# A nanobody against an alphaproteobacterial DNA-binding protein

The target was a DNA-binding protein from Alphaproteobacteria, possibly a single domain of it.

Target sequence: MTRSEKAKQVRARLRAAGVQIKEVALELGVESSLVYGVLSGRLKGARGDSRRVAVRLGLVEERPLAERMSEALGRA

Starting nanobody, numbered sequentially along the chain: QVQLQESGGGLEQAGDSLRLSCAASGLTSGLNAMGWFRQAPGKEREFVAYINLNSGTTYYTNSVKGRFTISRDNAKNTVYLQMNSLKPEDTAVYYCARGRGILSFLLQSGELYWGQGTQVTVSS

In silico complex, binder last:
């Protein structure tokens, strides 16, 4: 499933429950514009808060393999 | 750990009302969201209603808006689902759930704790 298709699913679930983006933003501790940007694809979610939001919404996979390798090598 | 105990299910006629209760006990720290899901035979469990226990903010799935009301009683650590104008399509097992916030309820992105379920049957 593409990121765009996942974002459509998220928007549909929020709409079906009547949950506004501002409530999602409040729960995640970010501005609503950041949540809108992540859902629209305008923000890629490569780093920082946009990545945290993208992961929490299920749009991108969890931690990258390189980060897991760093932990395995004892960099924690 | 948190434990959830549902009650109030039963057999009703279309147009009737029914009130479900869900009492929470155990470790509830940080679990400020409660609500209800339902599962009809052969269907996936679906979101019905949500309440934030601190703010009182509520959300409902569209098919129950105007008919169902979720409420809380902080002294009893209990939430209620008042179901009015019942329809045959409301027939399902209703599950109480508790979690950290609305994302847990809608996207399963976090912990949810579940009750055992209570059967609601609405005949036409």
């Amino acid at each position: 499933m593409t990121r765009s298709e996942k974002a459509k699913q998220v928007r549909a679930r929020l709409r079906a429950a009547g949950v506004q983006i501002k409530e999602v933003a409040l729960e995640l501790g970010v501005e609503s514009s950041l949540v809108y940007g992540v859902l629209s694809g305008r923000l890629k979610g490569a780093r920082g808060d946009s990545r945290r939001v993208a992961v929490r919404l299920g749009l991108v996979e969890e931690r990258p393999l390189a980060e897991r390798m760093s932990e395995a090598l004892g960099r924690a | 750990q948190v434990q959830l105990q549902e009650s109030g299910g039963g057999l009703e006629q279309a147009g009737d009302s029914l009130r479900l209760s869900c009492a929470a006990s155990g470790l509830t720290s940080g679990l400020n969201a409660m609500g209800w899901f339902r599962q009809a035979p052969g269907k996936e469990r679906e979101f019905v209603a949500y309440i934030n226990l601190n703010s009182g903010t509520t959300y409902y799935t569209n098919s129950v808006k105007g008919r169902f009301t979720i409420s809380r009683d902080n002294a009893k650590n209990t939430v209620y689902l008042q179901m009015n104008s019942l329809k045959p399509e409301d027939t399902a097992v209703y599950y109480c759930a508790r979690g950290r916030g609305i994302l847990s309820f809608l996207l399963q992105s976090g912990e949810l704790y579940w009750g055992q379920g209570t059967q609601v049957t609405v005949s036409s």

Every structure and every verdict on binding here came from computation, and none was measured.

## The flank of CDR3 and the CDR2 contact

The first design carried Ser109Glu, at a CDR3 serine that only grazed the target's Arg56. Predicted binding was stronger, and this became the working design. Glu109 made no lasting contact, but the binder's Gln108 gained a hydrogen bond to the backbone of Arg56, and its Arg100 moved near that same positive residue. The benefit seemed indirect, perhaps a shift of the loop or a better balance of charge.

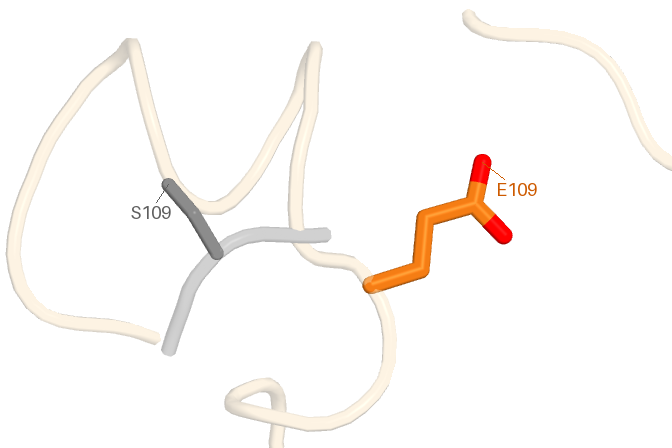
Ser109Glu, with the old binder laid onto the new pose and the old side chain gray, the new one orange and target residues, blue elsewhere, too distant to be drawn. Dashes in these pictures mark polar contacts in a single prediction; the text goes by what most predictions agree on, which may be fewer bonds.

Tyr59Leu replaced a CDR2 tyrosine that lay against the target's Val19 and Glu23 and hydrogen-bonded to the latter. The design ranked far lower and was set aside. Leucine reached only Val19, and the binder's Leu106 lost touch with the target's Leu14. Tyrosine probably suited this spot because its ring covered nonpolar surface while its hydroxyl reached the carboxylate.

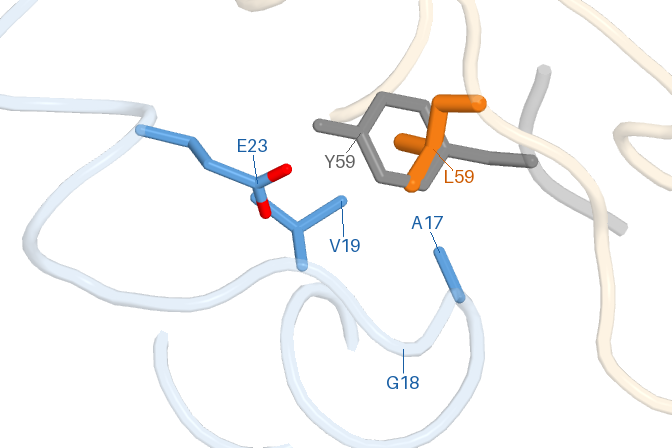
Tyr59Leu beside the target's Ala17, Gly18, Val19 and Glu23.

## CDR3 along the target's Glu27

Gly101Ala added a methyl group where the binder brushed the target's Glu27. The ranking was essentially unchanged, and glycine stayed. Alanine touched Glu27 just as lightly, while the binder's Leu106 traded the target's Ala17 and Val19 for Arg13. There appeared to be room for a small side chain but little to gain from it.

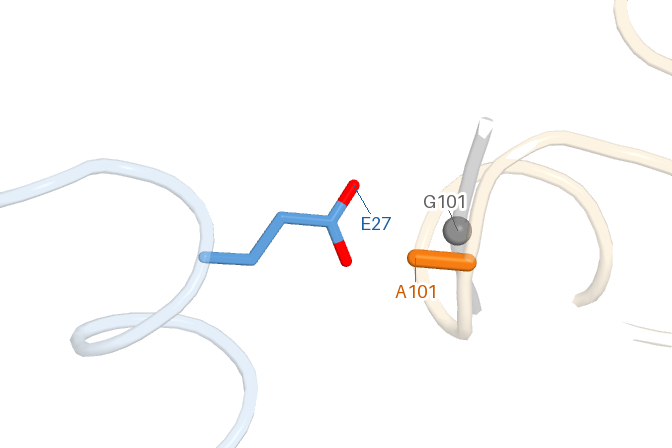
Gly101Ala next to the target's Glu27.

Tyr59Lys + Arg100Ile + Gly101His + Leu107Tyr changed the binder's contact with the target's Val19 and Glu23, the arginine near Arg56, the glycine by Glu27, and a leucine resting on Val10, Arg13 and Leu57. This was expected to be a much weaker binder and was dropped. No reliable complex emerged, and the loss could not be assigned to any one mutation.

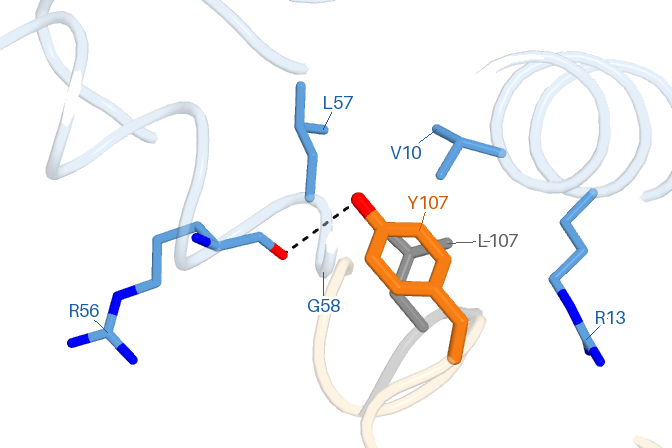
Leu107Tyr, one of the combined mutations, with the target's Val10, Arg13, Arg56, Leu57 and Gly58.

Leu103Asp altered a residue nestled among the target's Val24, Glu27, Leu28, Arg56 and Leu57, with its backbone hydrogen-bonded to Glu27. Predicted binding was far weaker, and the binder could not be placed with confidence. A carboxylate would presumably be costly to bury among those nonpolar side chains, especially beside the negative Glu27.

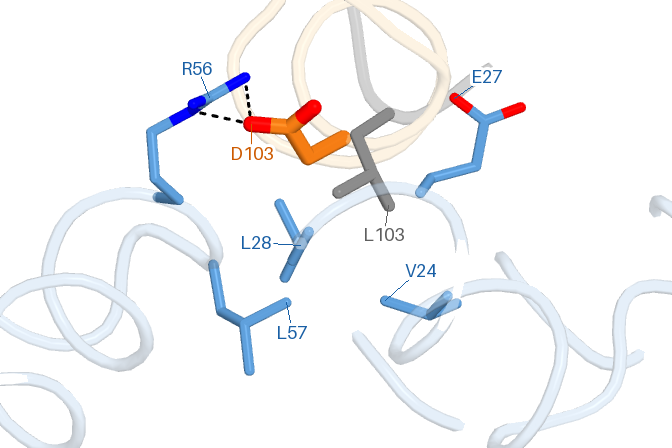
Leu103Asp among the target's Val24, Glu27, Leu28, Arg56 and Leu57.

Leu103Gly removed the side chain from that same hydrophobic site. It too ranked far below the working design and gave no trustworthy pose, so leucine remained. Since glycine brought no charge, the two results together suggested that the site needed nonpolar bulk to fill it, although glycine may also have loosened the loop.

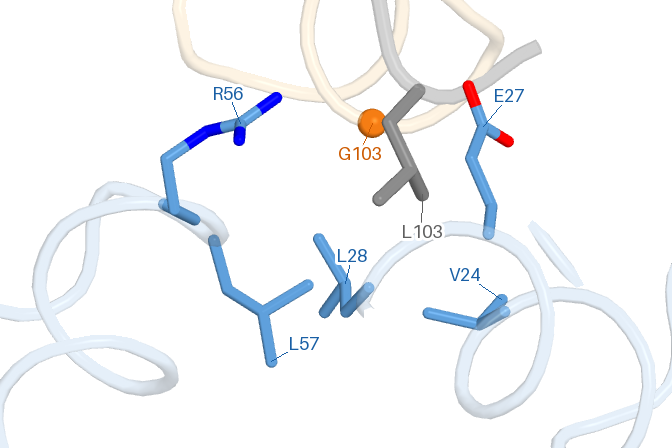
Leu103Gly at the site formed by the target's Val24, Glu27, Leu28, Arg56 and Leu57.

Ile102Tyr changed the neighboring residue, which leaned on the target's Val19 and made its own backbone hydrogen bond to Glu27. A much weaker binder was expected, and the mutation was discarded. With the pose uncertain, the cause could only be guessed: a ring may have fitted poorly where a compact, branched side chain had sat.

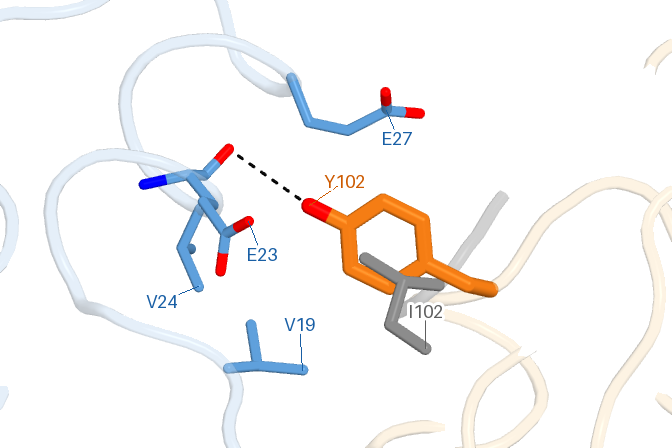
Ile102Tyr near the target's Val19, Glu23, Val24 and Glu27.

Gly101Glu put a long acidic side chain at the glycine that skimmed the target's Glu27. The design ranked lower and was not kept. Glu101 formed a salt bridge with the target's Arg56 but also pressed against the like-charged Glu27. The binder's Ile102 left the target's Val19, and Leu103 lost its backbone hydrogen bond, so the new bridge seemed to come at its neighbors' expense.

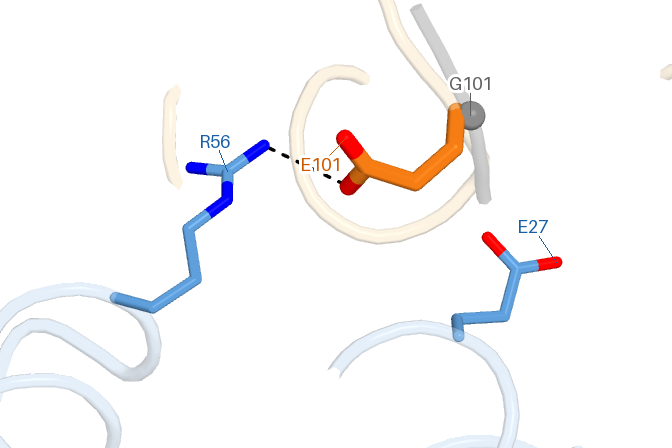
Gly101Glu with the target's Glu27 and Arg56.

Gly101Arg placed the opposite charge at the same lightly touching position. Predicted binding was again weaker, and glycine was retained. Arg101 made a salt bridge with the target's Glu27 but approached the positive Arg56, and the binder's Ile102 lost both its Val19 contact and its backbone hydrogen bond. Either charge met a repelling partner here, and either long side chain apparently disturbed the loop.

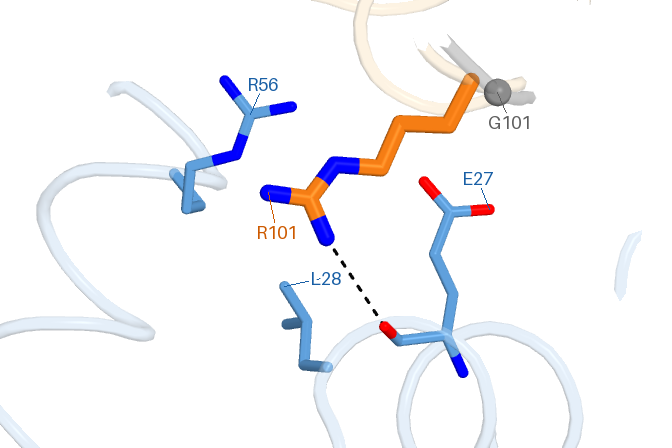
Gly101Arg with the target's Glu27, Leu28 and Arg56.

## Around the target's Arg56 and Arg13

Arg100Pro removed a binder arginine that sat close to the like-charged Arg56 of the target. The result was expected to be a weaker binder and was left behind. Pro100 made no steady contact, and the binder's Gln108 lost its hydrogen bond to the Arg56 backbone. Any relief from repulsion was apparently outweighed, possibly by a change in loop shape.

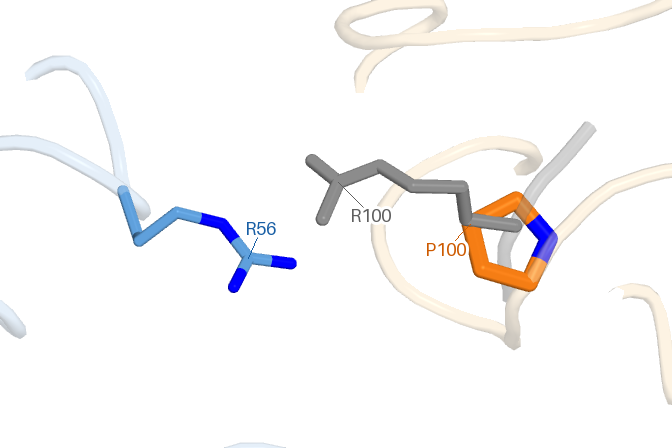
Arg100Pro and the target's Arg56.

Arg100Gln replaced the same arginine beside the target's Arg56 with a flexible, neutral side chain. This also ranked lower, so arginine stayed. Glutamine did not engage the target, and the same Gln108 hydrogen bond disappeared. Proline's rigidity therefore could not explain both results; arginine may have helped to organize CDR3, though the contacts did not show how.

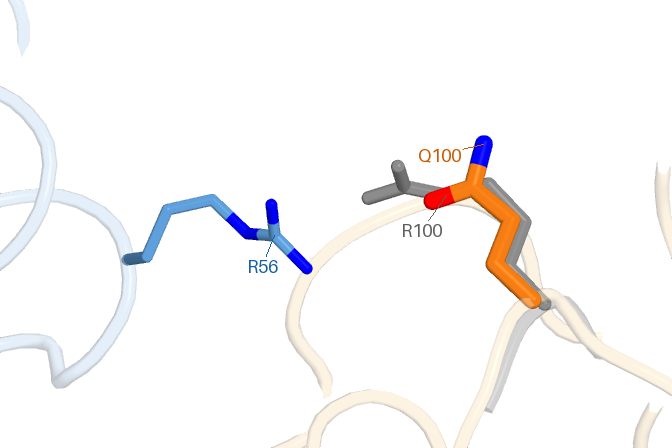
Arg100Gln and the target's Arg56.

Leu106Thr shortened a residue that covered the target's Leu14, Ala17 and Val19 and hydrogen-bonded through its backbone to Arg13. Predicted binding was about the same, and the working design kept leucine. Threonine gave up the nonpolar contacts but preserved the hydrogen bond, suggesting that the main chain mattered more here than the side chain.

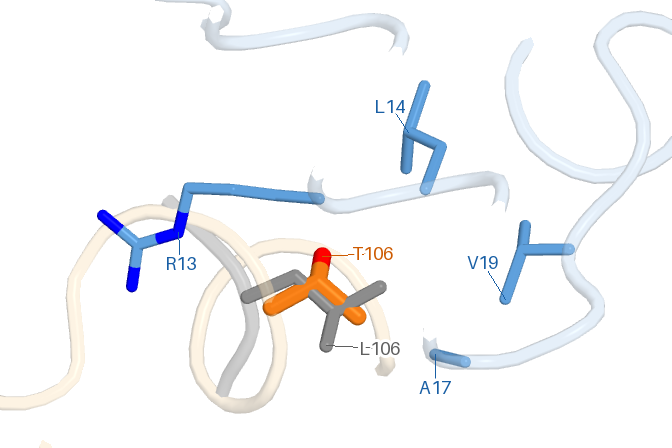
Leu106Thr facing the target's Arg13, Leu14, Ala17 and Val19.

Leu107Tyr, now on its own, enlarged the side chain lying on the target's Val10, Arg13 and Leu57. The design ranked far lower and was rejected. Tyrosine still met Arg13 and Leu57 and added a hydrogen bond to the Val10 backbone, but the binder's Leu106 lost the target's Leu14, and Gln108 lost its bond to Arg56. The ring was probably too large to let its neighbors settle.

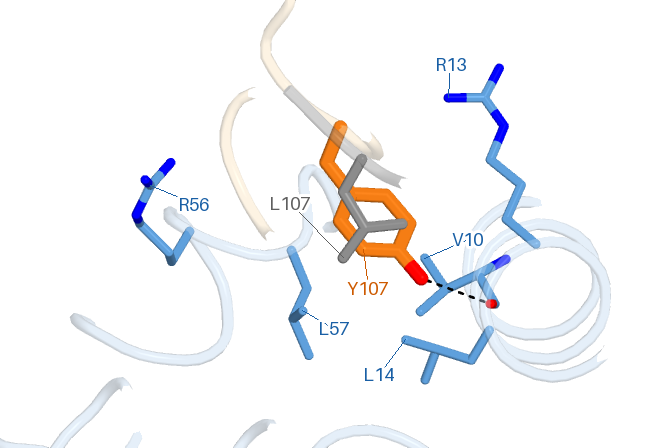
Leu107Tyr among the target's Val10, Arg13, Leu14, Arg56 and Leu57.

Glu111Tyr exchanged a CDR3 glutamate that had only slight contact with the target's Arg56. Predicted binding was much weaker, no dependable pose was found, and glutamate stayed. So faint a contact did not explain so large a loss. The negative charge may have offset the nearby arginines or helped to hold the loop's shape.

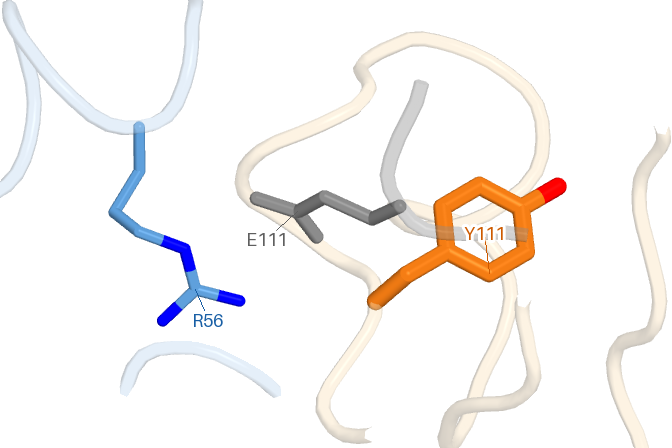
Glu111Tyr near the target's Arg56.

## The hydrophobic stretch of CDR3

Ile102His returned to the isoleucine that touched the target's Val19 and bonded through its backbone to Glu27. It was expected to be a far weaker binder and was not adopted. As with tyrosine, the complex could not be modelled reliably, which supported the idea that a flat, partly polar ring was a poor substitute for this aliphatic side chain.

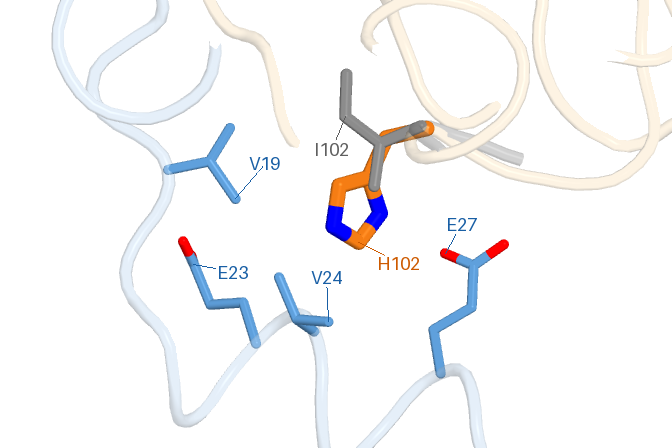
Ile102His near the target's Val19, Glu23, Val24 and Glu27.

Arg100Tyr + Gly101Ile + Leu103Tyr + Leu106Tyr altered the binder residues beside the target's Arg56 and Glu27, along with the leucines facing its Val24 and Leu28 and its Leu14 and Ala17. The combination ranked far lower and was abandoned. Its placement was uncertain; the added bulk may have crowded the interface, but no single mutation could be blamed.

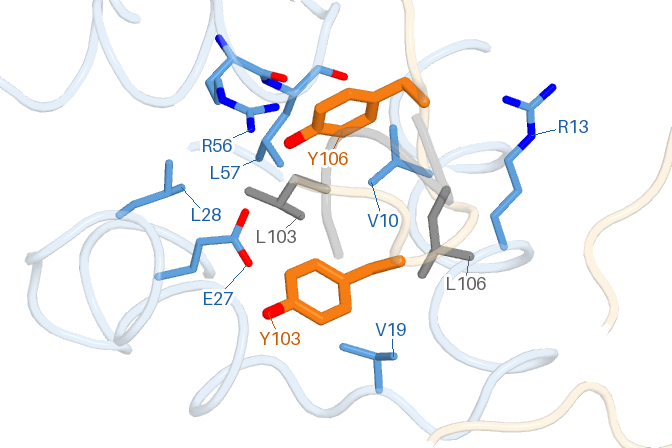
Leu103Tyr and Leu106Tyr, with the variant laid onto the earlier design's pose, beside the target's Val10, Arg13, Val19, Glu27, Leu28, Arg56 and Leu57.

Leu107Val trimmed the leucine that rested on the target's Val10, Arg13 and Leu57. Predicted binding was stronger, and the mutation joined Ser109Glu in the working design. Valine kept the nonpolar partners, Val10 and Leu57, and let go of Arg13. Taken with the tyrosine result, this pointed to a tight site better suited to a small hydrophobic side chain.

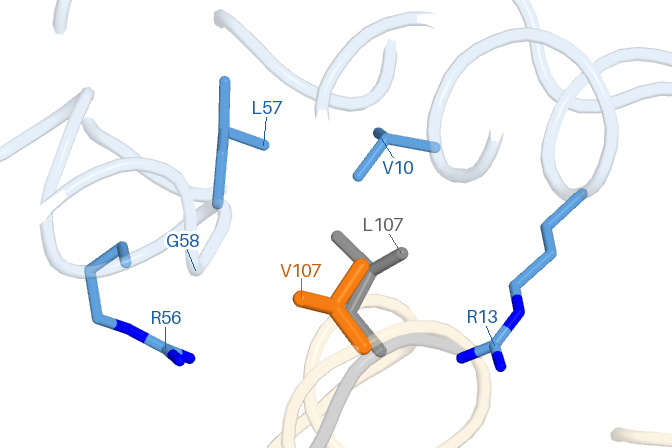
Leu107Val with the target's Val10, Arg13, Arg56, Leu57 and Gly58.

## CDR1 and the edge beside the target's Val55

Gln108Leu replaced a glutamine that by now hydrogen-bonded to the backbone of the target's Val55 and Arg56. The design ranked about level with the working design, which was left unchanged. Leucine lay against Arg56 instead, and nonpolar contact seemed to compensate for the lost bonds. This cast doubt on the glutamine's hydrogen bond as the sole explanation for earlier gains and losses.

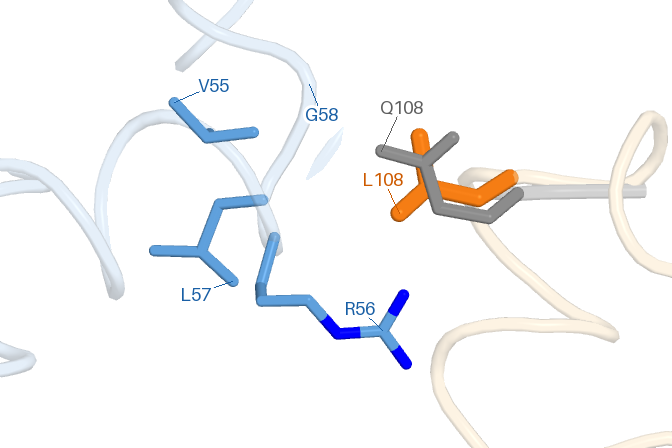
Gln108Leu beside the target's Val55, Arg56, Leu57 and Gly58.

Ser29Phe + Ala33Gly + Ser104Asp + Gln108Leu changed two CDR1 residues with no lasting target contact, a CDR3 serine at the fringe of the target's Arg56, and that same hydrogen-bonding glutamine. The design was expected to be a stronger binder, and all four mutations were kept. Phe29 and Gly33 stayed clear of the target, Asp104 only grazed Arg56, and Leu108 lay against it. The binder's Leu106 gained contact with the target's Arg13, while Leu103 lost its backbone hydrogen bond and Glu111 lost a salt bridge to Arg56. Gln108Leu alone had made no clear difference, so the other mutations probably contributed, but the contacts did not reveal which or how.

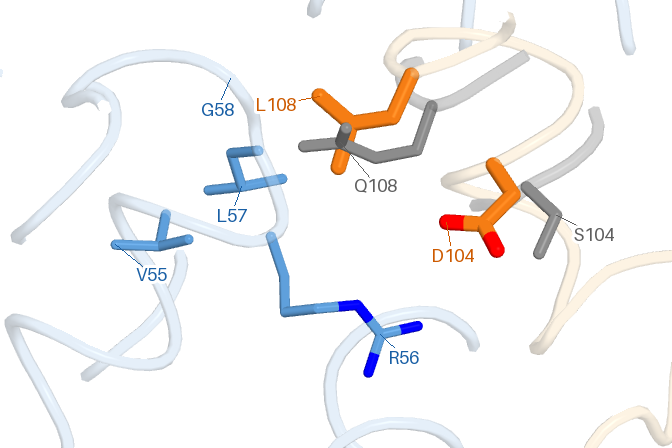
Gln108Leu and Ser104Asp near the target's Val55, Arg56, Leu57 and Gly58.

## The resulting interface

The best design overall carried Ser29Phe + Ala33Gly + Ser104Asp + Leu107Val + Gln108Leu + Ser109Glu. It ranked far higher than the starting nanobody, and its interface was predicted with confidence.

Final sequence: QVQLQESGGGLEQAGDSLRLSCAASGLTFGLNGMGWFRQAPGKEREFVAYINLNSGTTYYTNSVKGRFTISRDNAKNTVYLQMNSLKPEDTAVYYCARGRGILDFLVLEGELYWGQGTQVTVSS

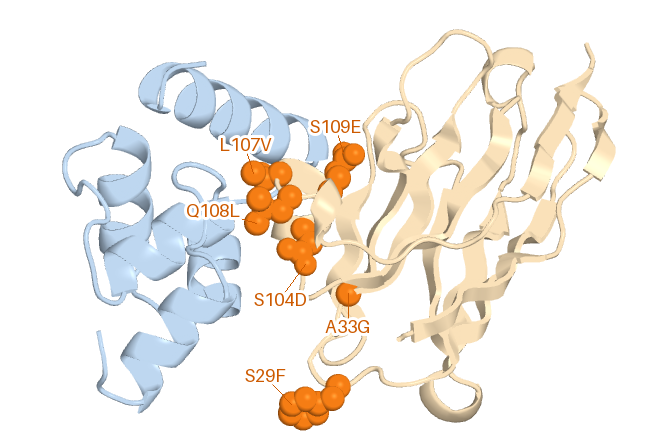
The whole final complex, with the target pale blue, the binder pale orange and side chains that differ from the start as orange spheres.

The predictions favored a close-fitting, aliphatic CDR3. The binder's Leu103 filled the site lined by the target's Val24, Leu28, Arg56 and Leu57, and the smaller Val107 suited Val10 and Leu57. Ile102 and Leu106 supplied backbone hydrogen bonds to the target's Glu27 and Arg13, with isoleucine preferred at 102 and threonine tolerated at 106. Outside CDR3, Tyr59 offered a ring and hydroxyl to the target's Gly18, Val19 and Glu23, and the framework's Phe47 touched Ala17.

Around the target's Arg56, the predictions favored keeping the binder's Arg100 and Glu111 and adding Glu109, and accepted glutamine or leucine at 108. They disfavored rings at binder positions 102, 107 and 111, an acidic or absent side chain at 103, leucine at 59, and long charged residues in place of glycine or alanine at 101. A new salt bridge or hydrogen bond was not enough to improve predicted binding when neighboring residues lost their hold on the target.